# Mutating a nanobody against a RelE/StbE toxin

The target is a bacterial type II toxin-antitoxin mRNA interferase toxin of the RelE/StbE family.

Target sequence: MIIHVHRRFKKRYVKLSPFLREKIDRVIMLFEQTPFAPSLCNHALVGALKDKRAISVTSDIRIIYEMEGEHAVVLFLDVGRHGQVYK

Starting nanobody, numbered sequentially along the chain: DVQLVESGGGLVQPGGSLRLSCAASGRTASRNPMGWFRQAPGKEREFVVAITRRQLILDAVSLEGRFTISRDNAKNTVYLQINSLRPEDTAVYYCASSAGLRVGSMLLGEGIDYWGQGTLVTVSS

Backbone model:
């Protein structure tokens, strides 16, 4: 798996608390092994975000991404609170 | 406990290519994520790319896929192929390794346990 990290993802990631960054790191490790693990709540998005997917870090924090080739290549587009990343 | 030795830097023309190498030594080096950072003159060190033992790759999308990392676990060596070189790629390139499986530390450059001495890449303008 290759994960490309968008500037927006990095910019928001660095502003999160150390606690949330550590949770995100654990989610990324799980995602690499098992992209559809139940705890990730991985689902396709609709509307303006069609062709994108979300995974859950906490009840409120999401990672927005795109994929190619059954997760062979992944682009992490954004991370943050539900209301921030679904706009 | 871990030593990182970079090589392969040099002077190149725009549009050219280079292959950097980083050899790791030490008992725990084979388990660590490894990656590359770079520091251009007058700028802060920035993340380029990282690879885990399991071949998970993280890179910065702003590099437009011009940077390809590979890892030889048997030799504890990572390679960085840099294609389509531009003058703005001129920097000292540092190999980095972090204990454990925290790929996010490589992304931020925070909590990096081991750094190489750096190898200079100069792209003529």
């Amino acid at each position: 798996m290759i994960i490309h990290v968008h500037r927006r993802f990095k910019k928001r990631y660095v502003k999160l608390s150390p606690f949330l960054r550590e949770k995100i790191d654990r989610v990324i490790m799980l995602f690499e092994q098992t992209p559809f693990a139940p705890s990730l709540c991985n689902h396709a998005l609709v509307g303006a975000l069609k062709d994108k997917r979300a995974i859950s870090v906490t009840s409120d924090i999401r990672i927005i991404y795109e994929m190619e080739g059954e997760h062979a290549v992944v682009l992490f587009l954004d991370v943050g609170r539900h209301g921030q990343v679904y706009k | 406990d871990v030593q990182l030795v970079e090589s392969g830097g040099g002077l190149v023309q725009p549009g050219g290519s280079l292959r950097l190498s980083c050899a790791a030594s030490g008992r725990t080096a084979s388990r660590n994520p490894m990656g590359w950072f770079r520091q251009a003159p007058g700028k802060e060190r920035e993340f380029v790319v990282a690879i885990t033992r399991r071949q998970l790759i993280l890179d910065a999308v702003s590099l437009e896929g011009r940077f390809t990392i590979s890892r030889d676990n048997a030799k504890n060596t990572v390679y960085l192929q840099i294609n389509s070189l531009r003058p703005e790629d001129t920097a000292v390139y540092y190999c980095a390794s972090s204990a454990g499986l925290r790929v996010g530390s490589m992304l931020l450059g925070e909590g990096i346990d081991y750094w190489g001495q750096g190898t200079l890449v100069t792209v003529s303008s």

All structures and effects on binding are computed estimates that no experiment has tested.

## Step 1

The starting nanobody, the first reference, receives R54N, L58I, L101S and G104Q. In CDR2, R54 forms a salt bridge with target E32, and L58 rests on target I3 and V5. In CDR3, L101 contacts target M29, while G104 grazes target Y13 and D25.

With these mutations, the binder likely ranks far below the reference, which stays. No reliable complex emerges, though losing both a charge pair and a nonpolar contact may contribute.

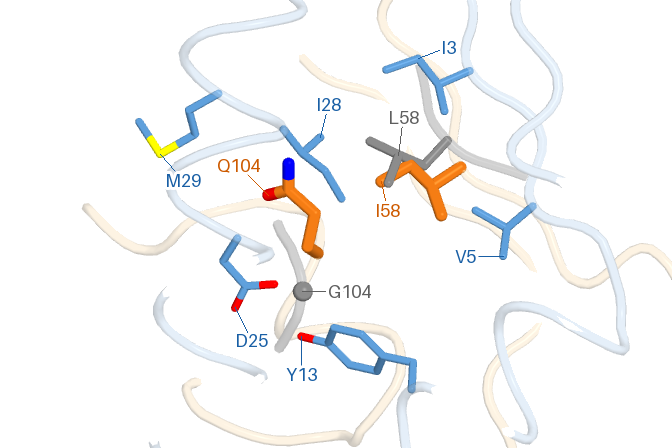
G104Q and L58I near target I3, V5, Y13 and D25, with old side chains gray, new ones orange and target residues blue. Each close-up shows one of several predicted models, with close polar atoms joined by dashes; the description keeps to bonds found in a majority of the models.

## Step 2

The mutations are I57L, D59Q, L107E and E110Q. In CDR2, I57 and D59 hydrogen-bond backbone to backbone with the target's first strand, through M1, I3 and V5. In CDR3, L107 lies against target V5 and Y13, and E110 pairs with target R21.

Predicted binding comes out far weaker, and the set is dropped. The binder's placement is uncertain, but a carboxylate at 107 would plausibly suit its nonpolar neighbors poorly.

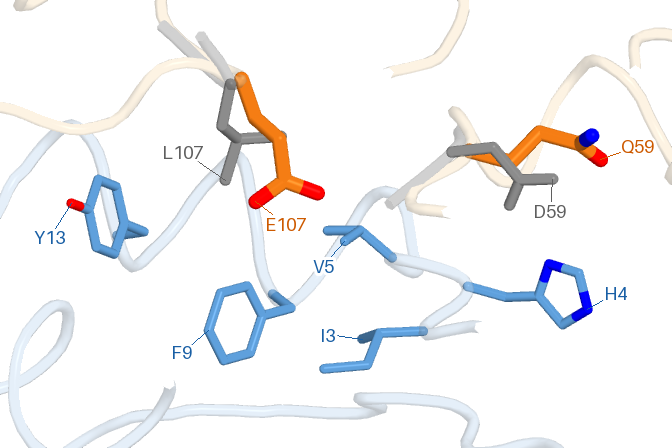
L107E and D59Q, overlaid on the reference pose, near target I3, H4, V5 and Y13.

## Step 3

This step makes A29S, N32Y, Q55G and G104L. The binder's CDR1 residues A29 and N32 have no lasting target contact, Q55 brushes target M1, and G104 only skims target Y13 and D25.

Taken together, the mutations appear to favor binding greatly in the prediction, and all enter the new reference. L104 nestles against target F9, Y13 and I28, and its backbone hydrogen-bonds to target D25. The CDR1 positions still make no steady contact, and G55 makes little. Binder T52 and L56 gain hydrogen bonds to target E32, while R54 loses its salt bridge and D59 its bonds to target H4 and V5. Filling a hydrophobic space that glycine left empty is the likeliest benefit, although G104L is not tested alone.

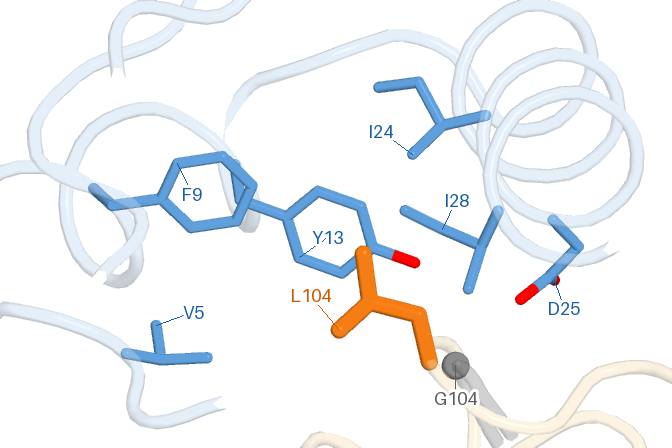
G104L among target F9, Y13, D25 and I28.

## Step 4

Next come T52G, R54M, L58V and L108V. T52 hydrogen-bonds to target E32, R54 leans on target E32 and Q33, and L58 contacts target I3. In CDR3, L108 covers the target's helical residues Y13, V14 and R21.

With this set, the binder likely ranks above the reference and replaces it. V108 keeps the same partners, while G52, M54 and V58 touch little or nothing. Binder R102 loses a salt bridge to target E22. However, D59 regains its hydrogen bonds to target H4 and V5, and framework V61 gains a backbone bond to target V5. Smaller side chains may let CDR2 settle more closely along the target strand.

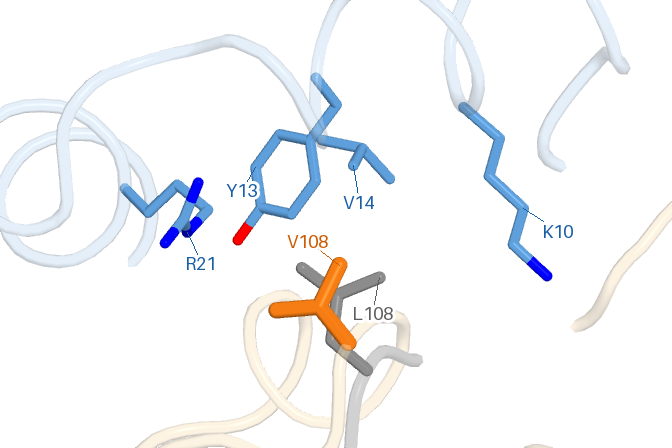
L108V beside target Y13, V14 and R21.

## Step 5

The mutations are I57L, D59L, V108T and E110K. I57 and D59 pair with the target strand, I57 also touching target I2 and D59 bonding to target H4. V108 covers target Y13, V14 and R21, and E110 forms a salt bridge with that arginine.

Modeled binding comes out far weaker, so the reference stands. L57 and L59 lose the strand hydrogen bonds, T108 retains only target R21, and K110 has no steady partner. Broken strand pairing and a positive charge near the target arginine probably both hurt.

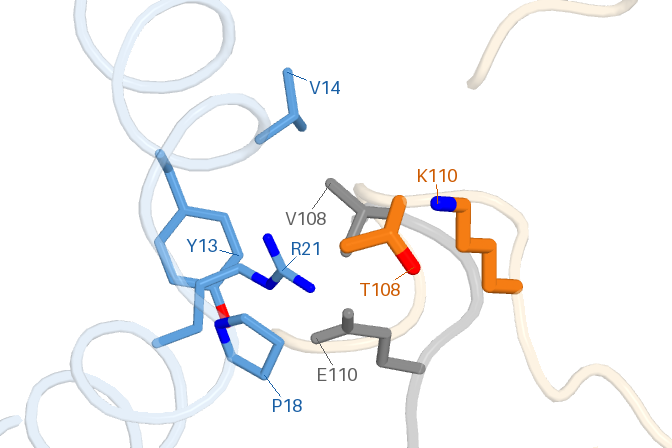
V108T and E110K near target Y13, V14 and R21.

## Step 6

This step makes G55S, I57M, S105R and L107I. G55 lightly touches target M1 and E32, and I57 pairs with the strand. In CDR3, S105 hydrogen-bonds to target Y13 and D25, and L107 meets target V5 and Y13.

As a group, these appear to disfavor predicted binding strongly and are discarded. No dependable arrangement is found. Arginine could complement target D25 in charge, but may be too large for the serine's place.

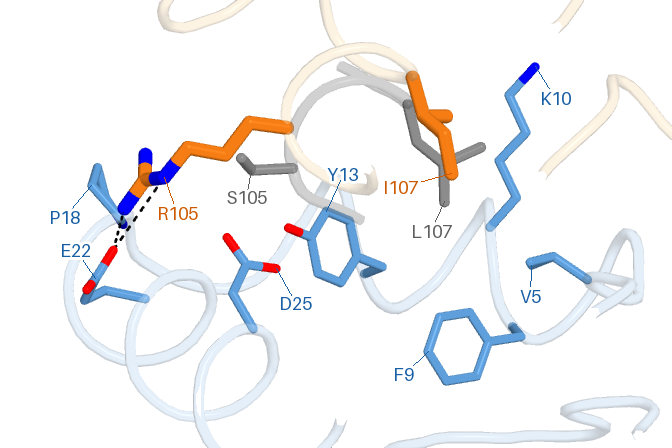
S105R and L107I near target V5, Y13 and D25.

## Step 7

The reference receives G55I, D59E, L101N and L104W. G55 and L101 sit at the fringe, grazing target M1 and E32, and target M29, respectively. D59 bonds to the strand, and L104 rests against target F9 and Y13.

The variant likely ranks far below the reference as a binder and is set aside. W104 reaches target I3, V5, F9, D25, I28 and F76, but loses the Y13 contact and the backbone bond to D25. E59 keeps the strand bonds and I55 meets target E32, while binder L56 and I57 lose contacts. The bulky indole may displace both loops, so touching more residues need not mean fitting better.

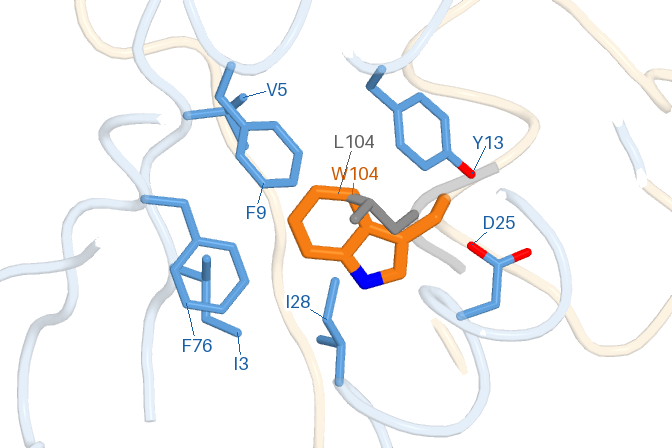
L104W among target I3, V5, F9, D25, I28 and F76.

## Step 8

The mutations D59E, R102K, V108I and E110D are all conservative. D59 bonds to the strand, V108 covers target Y13, V14 and R21, and R102 and E110 form salt bridges with target D25 and R21, respectively.

Computed binding comes out far weaker, leaving the reference unchanged. E59, I108 and D110 keep their main interactions, but K102 touches target D25 without a salt bridge. Binder V61 loses its backbone bond to target V5, and L107 its contact with target Y13. These modest changes do not fully explain so large a drop.

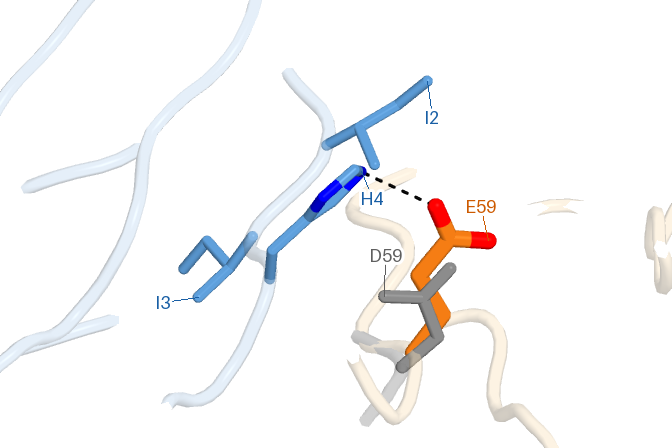
D59E beside target I2, I3 and H4.

## Step 9

Here the mutations are G55R, S105L, L107Y and V108Y. G55 skims target M1 and E32, S105 bonds to target Y13 and D25, and L107 and V108 both lie against target Y13.

Together they appear highly unfavorable for predicted binding, and none is kept. The binder finds no trustworthy position. Adjacent tyrosines may crowd the helix, and leucine lacks the hydroxyl that serine offers target D25.

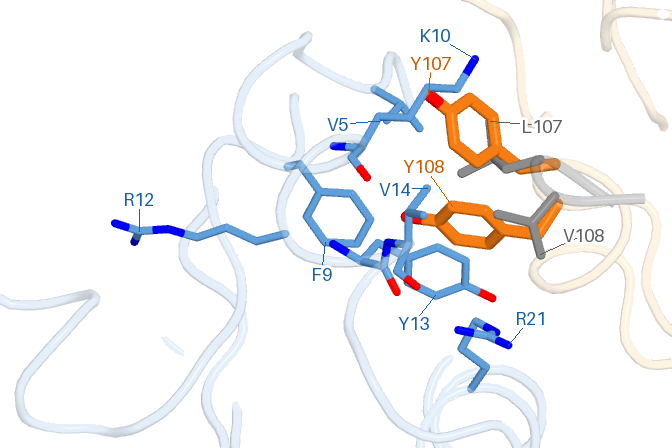
V108Y and L107Y, overlaid on the reference pose, near target V5, Y13, V14 and R21.

## Step 10

This step combines L56Y, V58T, D59Y and V108N. L56 contacts target M1, I3 and E32, and V58 brushes target I3 and V5. D59 bonds to the strand, and V108 covers target Y13, V14 and R21.

The binder likely ranks far below the reference, which is retained. Its docking is unresolved, but bulky rings along the strand and an amide on the largely nonpolar helix patch are plausible costs.

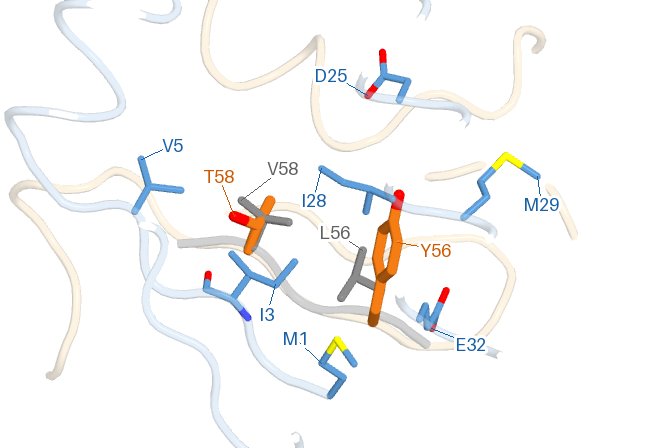
L56Y and V58T, overlaid on the reference pose, near target M1, I3, V5 and E32.

## Step 11

The mutations are L56M, I57P, D59I and L104I. L56 contacts target M1, I3 and E32, I57 and D59 pair with the strand, and L104 meets target F9 and Y13.

Predicted binding comes out far weaker, and the reference holds. P57 loses the backbone bond to target M1, as expected of a residue without an amide hydrogen. M56 also leaves target M1, and I59 keeps its backbone bonds but cannot hydrogen-bond to target H4. I104 touches target Y13 and I28 but no longer F9. Both loops seem less well seated.

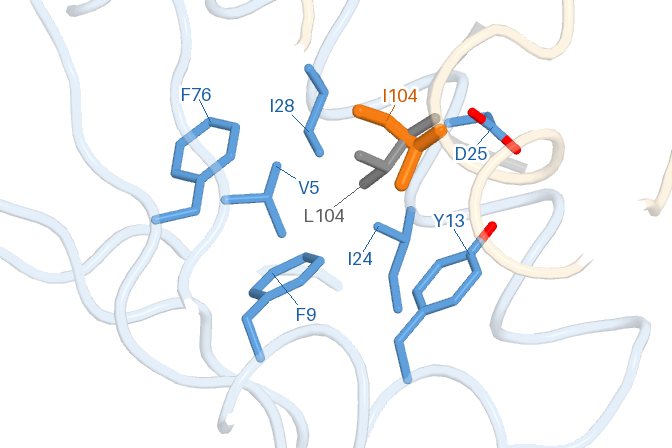
L104I near target F9, Y13, D25 and I28.

## Step 12

Next are L56N, V58Y, L104M and L107V. L56 lies on target M1, I3 and E32, and V58 grazes target I3 and V5. L104 contacts target F9 and Y13, and L107 target V5 and Y13.

Taken as a set, they appear to disfavor modeled binding strongly and are not adopted. N56 hydrogen-bonds to the backbone of target M1, and Y58 to target E32. M104 makes broad nonpolar contact but loses the backbone bond to target D25, while V107 trades target Y13 for K10. Binder D59 and V61 both lose their bonds to target V5, suggesting that the new polar contacts cannot make up for frayed strand pairing.

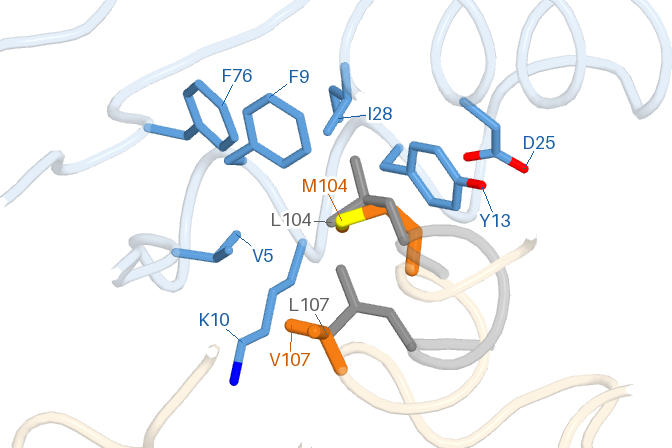
L104M and L107V near target V5, F9, K10, Y13 and I28.

## Step 13

This step makes M54L, R102N, L107Q and V108I. M54 brushes target E32 and Q33, and R102 touches target E22 and pairs with target D25. L107 and V108 flank target Y13.

The binder likely ranks far below the reference, which continues. No convincing complex forms. Removing the charge at 102 and making 107 polar are reasonable suspects.

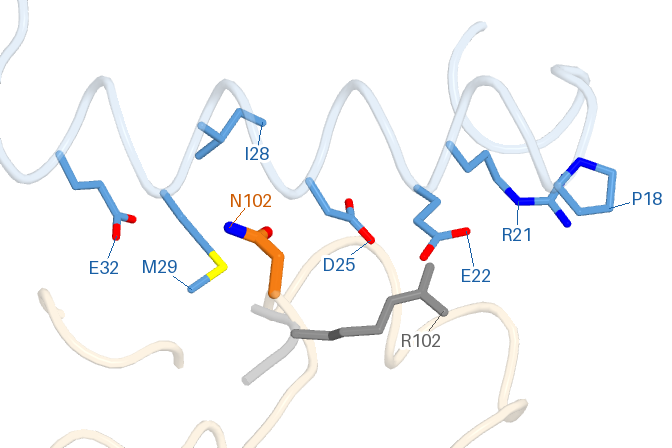
R102N near target R21, E22 and D25.

## Step 14

The mutations are M54S, V58L, R102Y and V108L, with both leucines restoring starting residues. M54 and V58 touch the target only lightly, R102 pairs with target D25, and V108 covers target Y13, V14 and R21.

Computed binding comes out far weaker, so the set is dropped. S54 hydrogen-bonds to target E32 and L58 meets target V5, but Y102 cannot form the salt bridge and L108 misses target Y13. Binder I57 also loses its bond to target M1. As in step 8, the lost charge pair may matter.

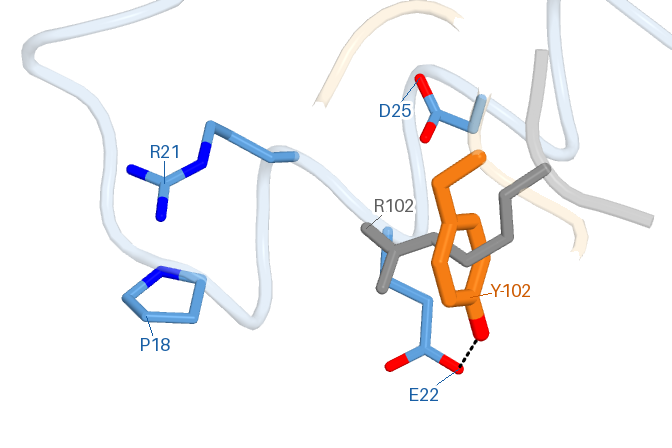
R102Y near target R21, E22 and D25.

## Step 15

The reference receives D59F, L101Q, V103F and L104T. D59 bonds to the strand, and L101 grazes target M29. The backbones of V103 and L104 hydrogen-bond to target D25, with the leucine side chain against target F9 and Y13.

Jointly, these appear to disfavor predicted binding severely and are discarded. The binding geometry is uncertain, though threonine probably fills the aromatic site poorly and phenylalanine cannot replace aspartate's bond to target H4.

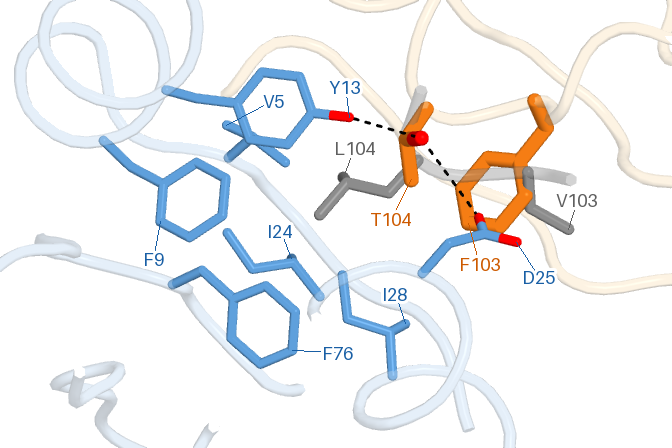
L104T and V103F near target F9, Y13, D25 and I28.

## Step 16

The mutations are M54G, I57E, V58L and L107G. M54 skims target E32 and Q33, and V58 target I3 and V5. I57 pairs with the strand and touches target I2, while L107 rests on target V5 and Y13.

The binder likely ranks far below the reference, which stays. The prediction settles on no clear complex. Putting a charge at 57 and removing the side chain at 107 could weaken nonpolar contact in both loops.

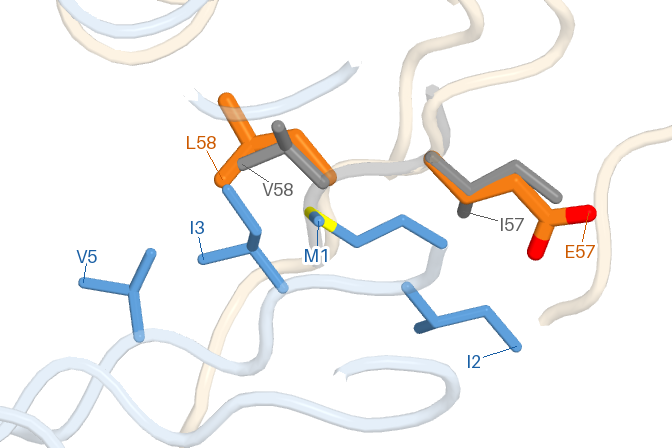
I57E and V58L, overlaid on the reference pose, near target M1, I2, I3 and V5.

## What the target wants from a binder

The best design comes from step 4 and carries A29S, N32Y, T52G, R54M, Q55G, L58V, G104L and L108V. It has a confidently modeled interface and is predicted to bind far better than the start.

Final sequence: DVQLVESGGGLVQPGGSLRLSCAASGRTSSRYPMGWFRQAPGKEREFVVAIGRMGLIVDAVSLEGRFTISRDNAKNTVYLQINSLRPEDTAVYYCASSAGLRVLSMLVGEGIDYWGQGTLVTVSS

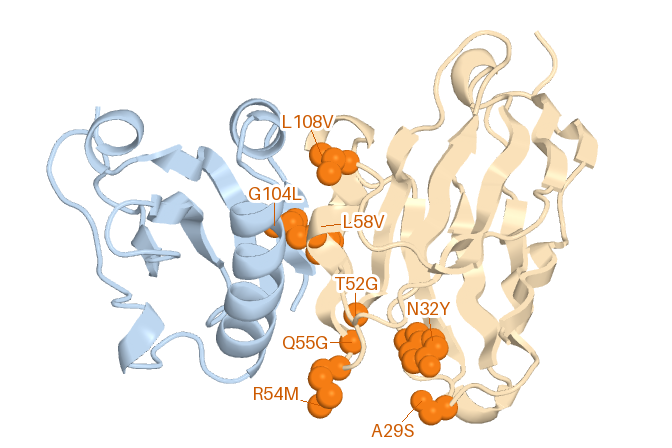
The whole final complex, with the target pale blue, the binder pale orange and side chains that differ from the start as orange spheres.

Since mutations always come in groups, preferences at single positions are inferences. The predictions favor backbone pairing of binder I57, D59 and V61 with target M1, I3 and V5. Aliphatic L56 and I57 support this pairing, and D59 adds a hydrogen bond to target H4.

In CDR3, they favor medium-sized aliphatic side chains: L104 against target F9 and Y13, L107 against target V5 and Y13, and V108 against target Y13, V14 and R21. Target D25 is best served by a salt bridge from R102, backbone hydrogen bonds from binder residues 103 to 105, and the small hydroxyl side chain of S105. Target R21 is matched by acidic E110.

The predictions disfavor sets that disrupt strand pairing, remove the charges at 102 or 110, or place bulky aromatic or polar residues at 104, 107 or 108. Even similar side chains fare poorly in the combinations tried, which suggests that exact shape matters as much as chemical class.